A tyrosine near the end of the target chain sits where a helix gives way to a loop, with a glutamate on one side and a glycine on the other. It marks one edge of a largely helical site on a site-specific integrase from Bacillus haynesii. Our binder is a 65-residue miniprotein with three helices.

Target sequence: MLKTKKFLGRRATDQEIKILLSLLDLTDFVQLRDATALLLMYKTGMRVGMLANLKEEHIDFNGELLRLTGEIVKNREPLLLPFDETLAQLLSVLVNKNDEIRRTYKKDNKFVFLTKYGNQIATGPSNNNIQKRLNRYAREYGLRI

Starting binder: MLREEAEKLIKEIKEQREKNAKYLNEKGRKKFEELLKKIREKMRNAAGDIEDKLFLEIEPRIVKI

Predicted starting complex, target first:
């Protein structure tokens, strides 16, 4: 069972996640990406390493699920992870914004989670800037964990 | 039509954020107010921009999960 305990110190409650999401400005690309990542990890238990390797080919919008096959699962069984309408809308908006960023900085990858310059986000546990940023927001705004 | 929906969405966002304000410090409560202002401004300016409209429809759903 995947957990978010290091993310917010201990296992985050539904209310803590909801409140943190409501503090993010979805008109800002970095905050939109972080909100999508937070909700995806919360709903599916996906770890940041797999998140960083997620590509547009893994998103089945019509089926409302992620199809995690091939290299992303490293010879393990394929994973099919359903997502709800809220996460589908976030993913759709993020993917469209990603296309704009990749055009601006002339990138040709298909990763779902990009830096603001269109590169794949860091894949190592010690380089998880999304979780570090979300923890900073929680601490800064007084959200108790 | 859209005006009535926008007013309903703003009211829901405001109510949810007021309900949750007690869990935040003063800086967090100020952030809620800043975001509400931005959402209201986007709703006034969003006629015709489909991505902005979809974006604003997401915000109330996020705060309701």
């Amino acid at each position: 069972m995947l957990k978010t305990k290091k993310f917010l110190g201990r296992r985050a409650t539904d209310q803590e996640i909801k409140i943190l999401l409501s503090l993010l400005d979805l008109t800002d690309f970095v905050q939109l990406r972080d909100a999508t990542a937070l909700l995806l990890m919360y709903k599916t238990g996906m770890r940041v390493g797999m998140l960083a390797n997620l590509k547009e080919e893994h998103i089945d919008f019509n089926g409302e699920l992620l199809r995690l096959t091939g290299e992303i699962v490293k010879n393990r069984e394929p994973l099919l992870l359903p997502f709800d309408e809220t996460l589908a809308q976030l993913l759709s908006v993020l993917v469209n914004k990603n296309d704009e960023i990749r055009r601006t900085y002339k990138k040709d990858n298909k990763f779902v989670f990009l830096t603001k310059y269109g590169n794949q986000i860091a894949t190592g546990p010690s380089n998880n800037n999304i979780q570090k940023r979300l923890n900073r927001y929680a601490r800064e705004y007084g959200l108790r964990i | 039509m859209l005006r009535e929906e926008a007013e309903k969405l703003i009211k829901e966002i405001k109510e949810q954020r007021e309900k949750n304000a007690k869990y935040l410090n003063e800086k967090g409560r100020k952030k809620f107010e800043e975001l509400l202002k931005k959402i209201r401004e986007k709703m006034r300016n969003a006629a015709g921009d489909i991505e902005d409209k979809l974006f604003l429809e997401i915000e109330p759903r996020i705060v309701k999960i």

Every structure and every effect on binding here comes from computation, not experiment. Each variant mutates the parent, meaning the best binder so far, and is compared with it.

The first variant combines Asn25 to Ser with Phe55 to Tyr. Asn25, in a binder loop, hydrogen bonds to the backbone of the target's Glu140 and Tyr141, while Phe55, on helix 3, rests against target Leu26 and Thr27. The predicted call is sharply reduced binding. The model cannot place the binder reliably, and either mutation could be responsible.

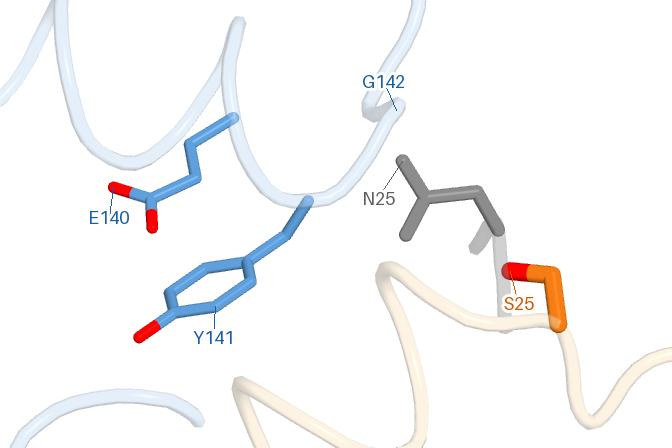
Asn25 to Ser, overlaid on the parent's pose near Glu140, Tyr141 and Gly142, with the old side chain gray, the new one orange and target residues blue. Dashes in these pictures mark polar contacts in a single prediction; a bond that most other predictions lack is treated as absent in the text.

Next come Arg17 to Phe, Phe32 to Tyr and Ile62 to Gly, one on each helix. On the target, Arg17 bonds to the Ser22 backbone, Phe32 covers Ser22 and Leu23, and Ile62 meets Leu21. Predicted engagement wanes drastically. No dependable pose emerges, and the three effects can't be separated.

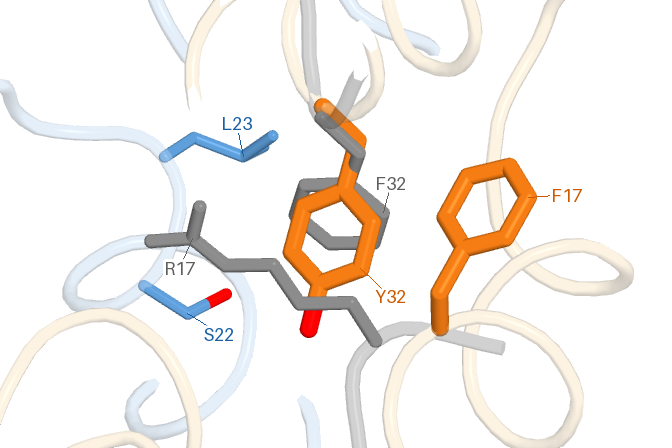
Phe32 to Tyr and Arg17 to Phe beside target Ser22 and Leu23.

Lys31 to Leu changes a helix 2 residue lying along the target's Leu23 and Tyr141. The computed effect is strongly unfavorable. The binder's placement becomes uncertain, suggesting that a short, branched hydrocarbon can't replace lysine's reach and polar tip.

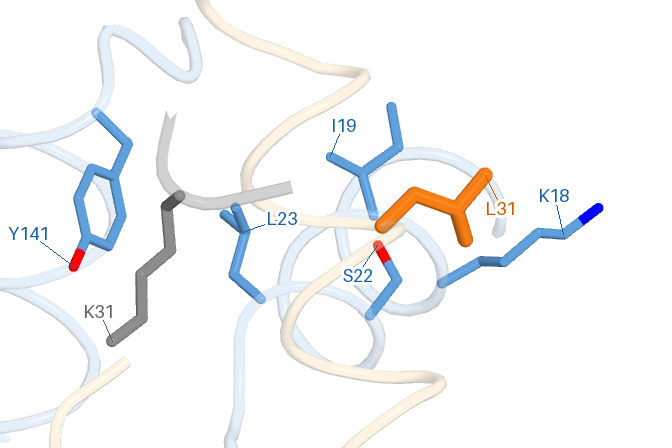
Lys31 to Leu, overlaid on the parent's pose near target Leu23 and Tyr141.

Now Phe32 to Tyr appears alone, adding a hydroxyl to the ring over target Ser22 and Leu23. It is predicted to enhance binding, and becomes the parent. Tyr32 keeps the packing and hydrogen bonds to Ser22. Binder Arg17 loses its bond there, but Lys31 gains bonds to the target's Gln31, Tyr141 and Leu23 backbone. Tyrosine probably suits this spot because it serves both a greasy neighbor and a polar one.

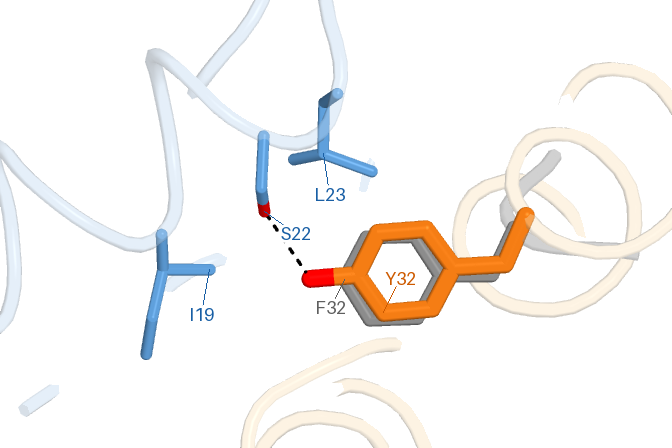
Phe32 to Tyr with target Ile19, Ser22 and Leu23.

Lys27 to Glu reverses a charge on helix 2, where the lysine leans on target Tyr141. Modelled engagement weakens. The new carboxylate sits near the target's Glu140, so repulsion is the likely cause.

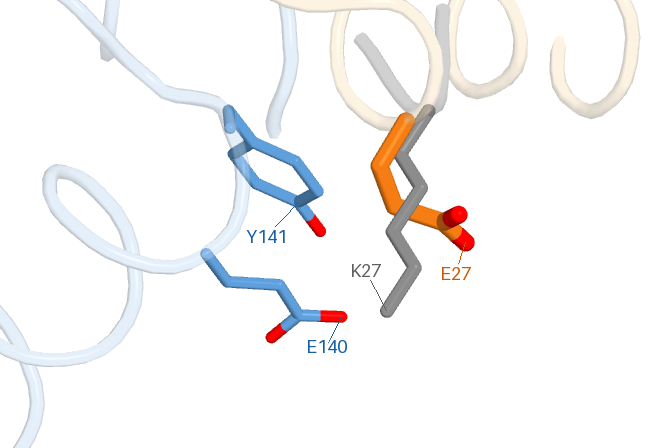
Lys27 to Glu beside target Glu140 and Tyr141.

Tyr23 to Ala, Lys31 to Arg and Ile65 to Val arrive together. Tyr23, on helix 1, contacts target Gln15 and Ile19, Lys31 holds its new hydrogen bonds, and the terminal Ile65 meets target Lys18 and Leu21. The predicted effect is very unfavorable. Ala23 only grazes the surface, Arg31 keeps most of lysine's contacts but not the Tyr141 bond, and Val65 lies against target Lys18 and Tyr42. Losing the ring is a plausible cause, though it isn't isolated.

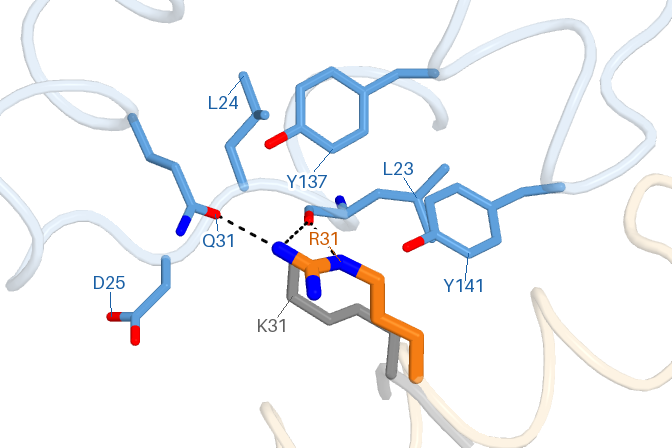
Lys31 to Arg among target Leu23, Gln31 and Tyr141.

Ile50 to Phe enlarges a helix 3 residue touching the target's Val93 and Asn96. The prediction is essentially no change, so the parent stays. Phe50 finds no lasting partner, which suggests the isoleucine's contacts matter little.

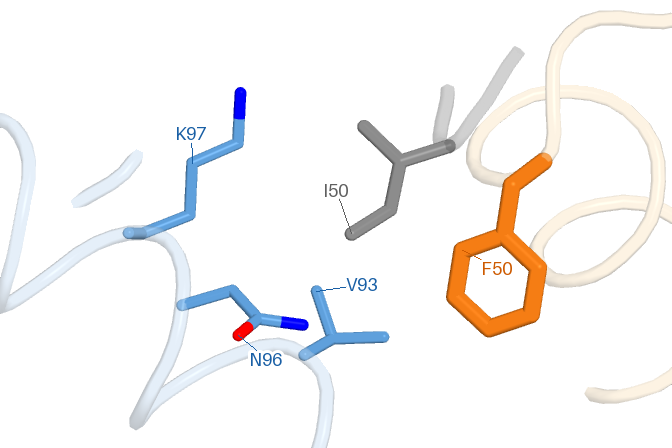
Ile50 to Phe near target Val93, Asn96 and Lys97.

Asn25 to Ser returns by itself, at the loop position that bonds to the backbone of target Glu140 and Tyr141. Predicted engagement falls steeply, and the model settles on no trustworthy pose. Serine is polar too, but probably too short to reproduce the asparagine amide's hydrogen bond.

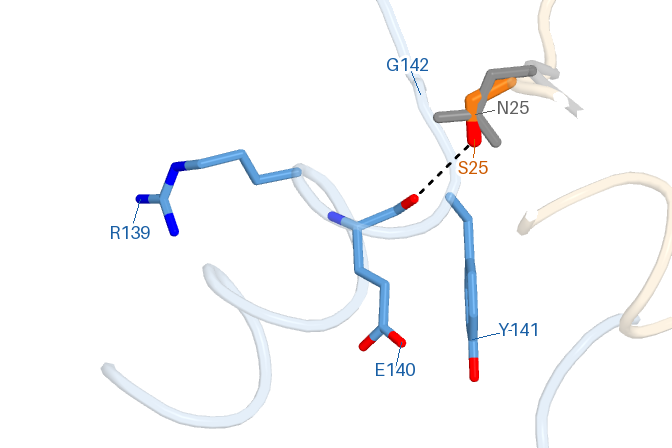
Asn25 to Ser alongside target Glu140, Tyr141 and Gly142.

Glu51 to Ile swaps out a helix 3 acid that forms a salt bridge with target Lys97. The computed effect is unfavorable. Ile51 makes no consistent contact, and binder Ile50 slips off the target's Val93 and Asn96. The charge pair may help hold this end of the helix down.

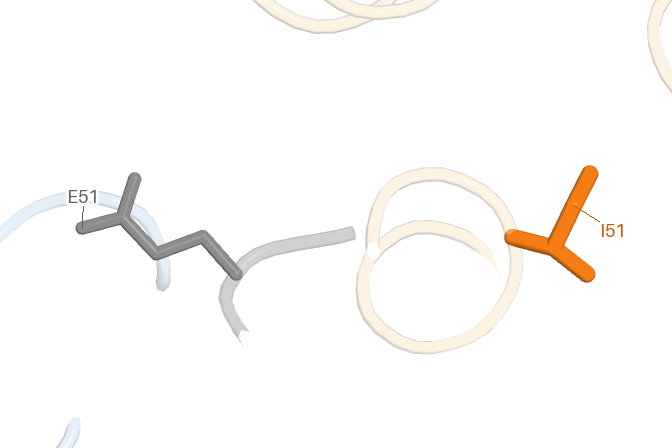
Glu51 to Ile, with the parent overlaid on the new pose and no target residue close enough to draw.

Leu24 to Gln is paired with Ile62 to Phe. The loop residue Leu24 touches target Leu23, and Ile62 sits against target Leu21 and Ser22. The predicted call is much weaker binding, with no reliable placement. Added polarity in the loop or added bulk on helix 3 could each be to blame.

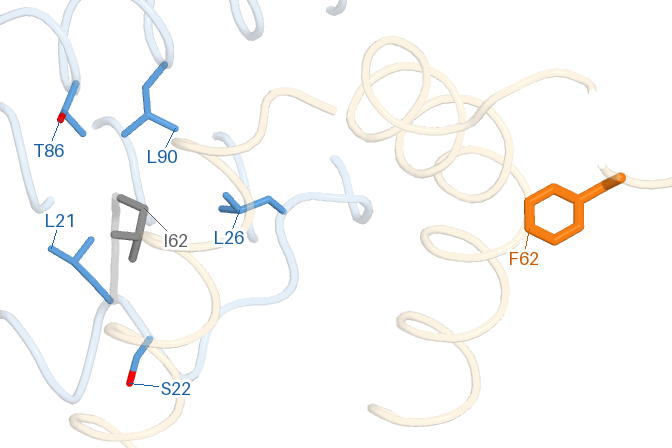
Ile62 to Phe, overlaid on the parent's pose near target Leu21, Ser22 and Leu26.

Tyr23 to Phe removes the hydroxyl from a residue that bonds to target Gln15 and lies against Ile19. Modelled engagement persists about unchanged, and the parent stays. Phe23 still contacts both residues, so that hydrogen bond looks dispensable when the ring remains.

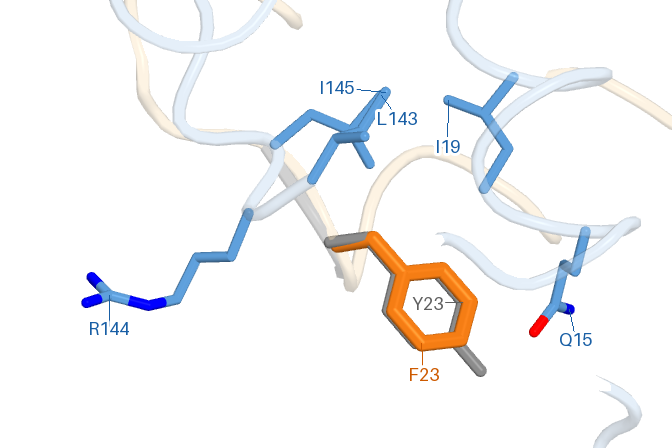
Tyr23 to Phe with target Gln15 and Ile19.

Leu35 to Tyr comes with Glu51 to Lys. Leu35, on helix 2, spans the target's Leu23, Leu24 and Asp25, and Glu51 pairs with its Lys97. The predicted effect is heavily unfavorable. Tyr35 reaches only Asp25, Lys51 loses the salt bridge, and binder Lys31 lets go of some contacts. Both poorer packing and the charge reversal may contribute.

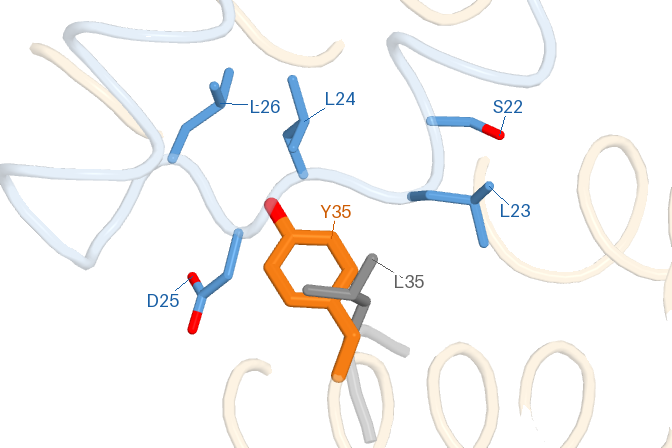
Leu35 to Tyr near target Leu23, Leu24 and Asp25.

Arg17 to Gln alters a helix 1 residue that now just brushes target Ser22. The prediction is enhanced binding, making this the new parent. Gln17 itself has no regular partner, so its contacts don't explain the gain. Elsewhere, binder Gln16 meets Ser22 and binder Tyr23 forms a backbone hydrogen bond with target Arg144, while some helix 3 contacts fade.

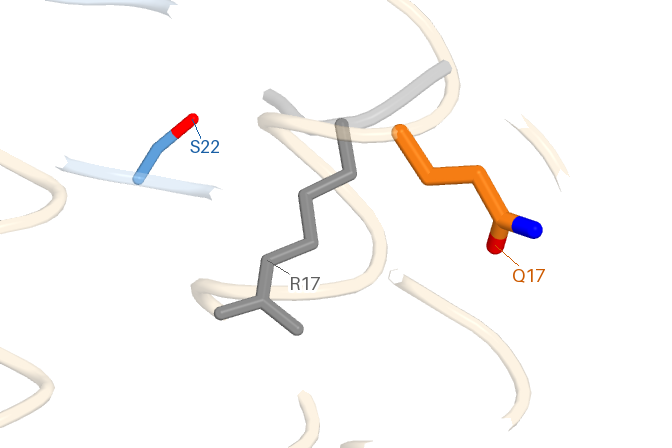
Arg17 to Gln beside target Ser22.

Phe55 to Leu, Glu59 to Ala and Ile65 to Met rework helix 3 and the tail. Phe55 and Glu59 both touch target Leu26, Phe55 also meets Thr27, and Ile65 lies against target Leu21 and Leu39. Predicted engagement intensifies, and all three are carried forward. Leu55 nestles among the target's Leu26, Leu32 and Val93, Ala59 skims Leu26, and Met65 reaches Leu39 and Tyr42. A better hydrophobic fit is plausible, but no single mutation can claim the credit.

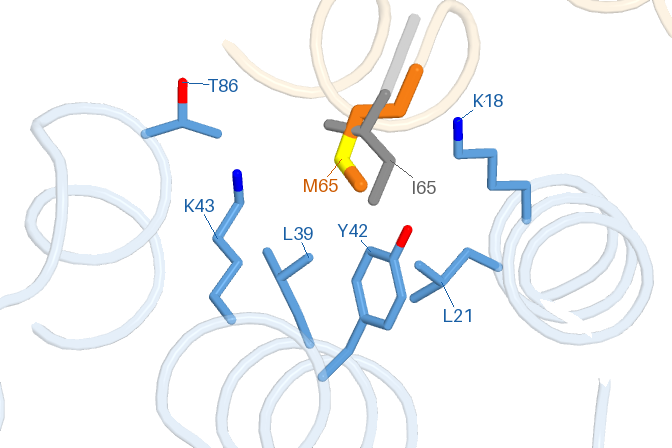
Ile65 to Met among target Lys18, Leu21, Leu39 and Tyr42.

The next variant carries Tyr23 to Ile, Gly28 to Ala and Leu55 to Val. Tyr23 contacts target Gln15, Ile19 and Arg144, Gly28 on helix 2 lightly touches target Leu23 and Tyr141, and Leu55 occupies its new hydrophobic patch. The computed effect is severely unfavorable, and the pose is left unresolved. A lost ring, a crowding methyl or a shortened side chain could each matter.

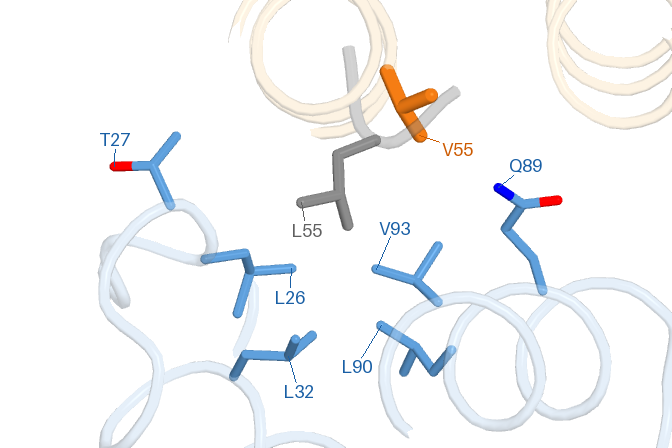
Leu55 to Val near target Leu26, Leu32 and Val93.

Tyr23 to Ile is also tried with Lys31 to Arg and Arg61 to Asn. Tyr23 has the same partners, Lys31 bonds to target Gln31 and the Leu23 backbone, and Arg61 on helix 3 bonds to target Thr86 and Gln89. The predicted call is reduced binding. Ile23 retains only Ile19, and Asn61 hardly reaches Thr86. Arg31 preserves lysine's contacts, making the other two likelier culprits, although binder Lys27 also loses a salt bridge with target Glu140.

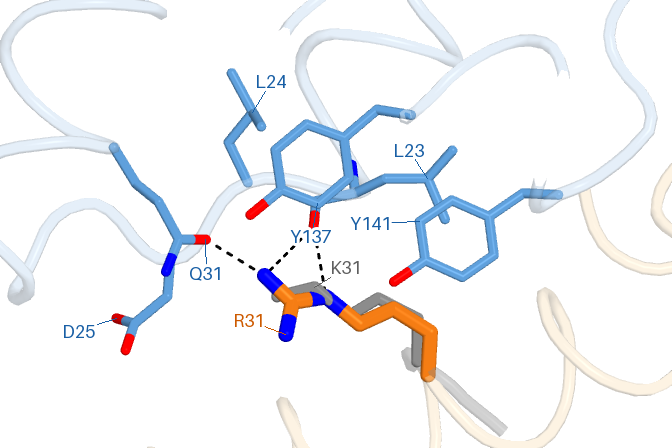
Lys31 to Arg with target Leu23, Gln31 and Tyr141.

Asn20 to Met is joined by Ala46 to Asn. Asn20, on helix 1, rests against target Ile19, while Ala46 sits in a loop without a stable target partner. Modelled engagement strengthens, and this becomes the parent. Met20 stays on Ile19, Asn46 remains unengaged, and binder Glu51 regains its salt bridge with target Lys97. Methionine may suit a hydrophobic neighbor better, but the two mutations are never tested apart.

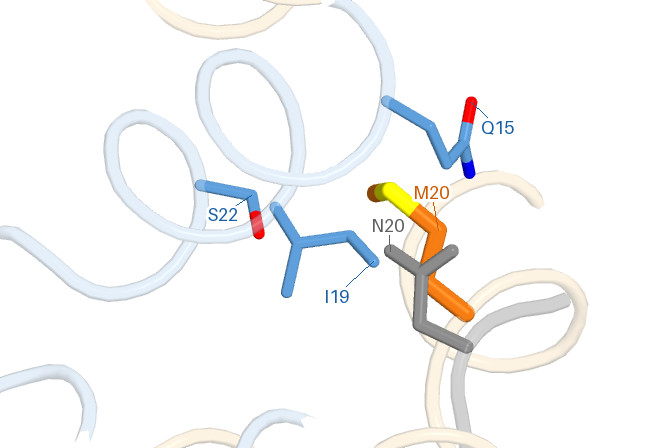
Asn20 to Met near target Gln15, Ile19 and Ser22.

Leu2 to Ile accompanies Lys31 to Leu. Leu2, at the start of helix 1, makes no persistent target contact, whereas Lys31 touches target Leu23 and Tyr141 and bonds to Gln31. The predicted effect is strongly unfavorable, with no credible pose. Leu31 did the same alone, so it is the probable cause.

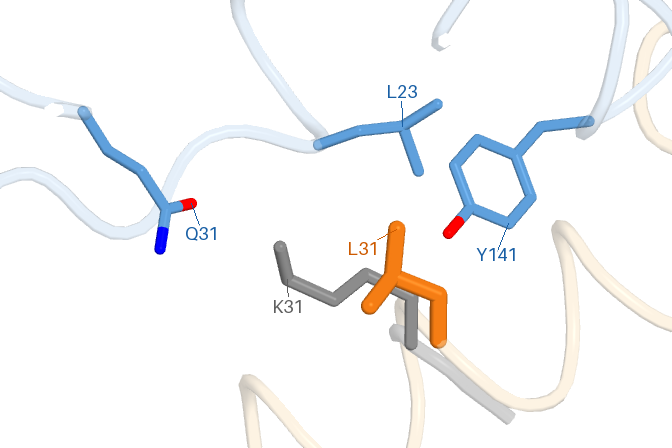
Lys31 to Leu among target Leu23, Gln31 and Tyr141.

The best design overall is therefore the one that added Met20 and Asn46, on top of Gln17, Tyr32, Leu55, Ala59 and Met65. Its interface is modelled with confidence, and its predicted binding is far better than the starting binder's.

Final binder: MLREEAEKLIKEIKEQQEKMAKYLNEKGRKKYEELLKKIREKMRNNAGDIEDKLLLEIAPRIVKM

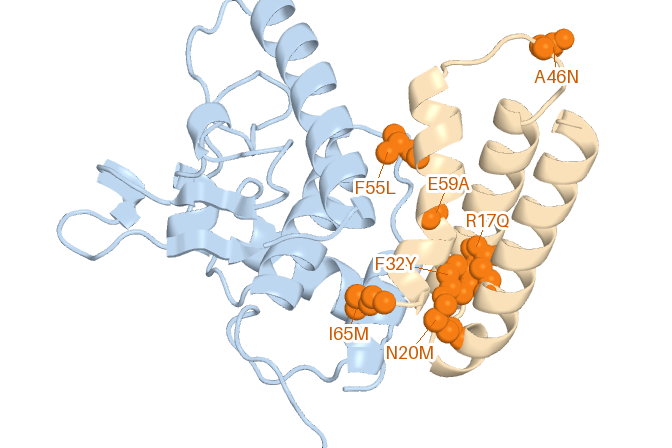
The final complex, with the target pale blue, the binder pale orange and side chains that differ from the start as orange spheres.

So what does this target want? The predictions favor asparagine at binder position 25 to bond with the target backbone at Glu140, and a long, positively charged residue at 31 to lie along target Leu23 and Tyr141 and reach Gln31. They favor tyrosine at binder position 32, offering a ring to target Leu23 and a hydroxyl to Ser22. Complementary charges help too, with binder Lys27 facing target Glu140 and binder Glu51 facing target Lys97.

Less certainly, since the evidence comes from combined mutations, they favor an aromatic ring at binder position 23, Arg61 for its reach, and aliphatic side chains on the hydrophobic patches: Met20, Leu24, Leu35, Leu55, Ile62 and Met65. Binder position 17 does better with glutamine than arginine, and position 50 tolerates either isoleucine or phenylalanine. The predictions argue most clearly against serine at 25, leucine at 31, an acid at 27 and trading the acid at 51 for a hydrocarbon.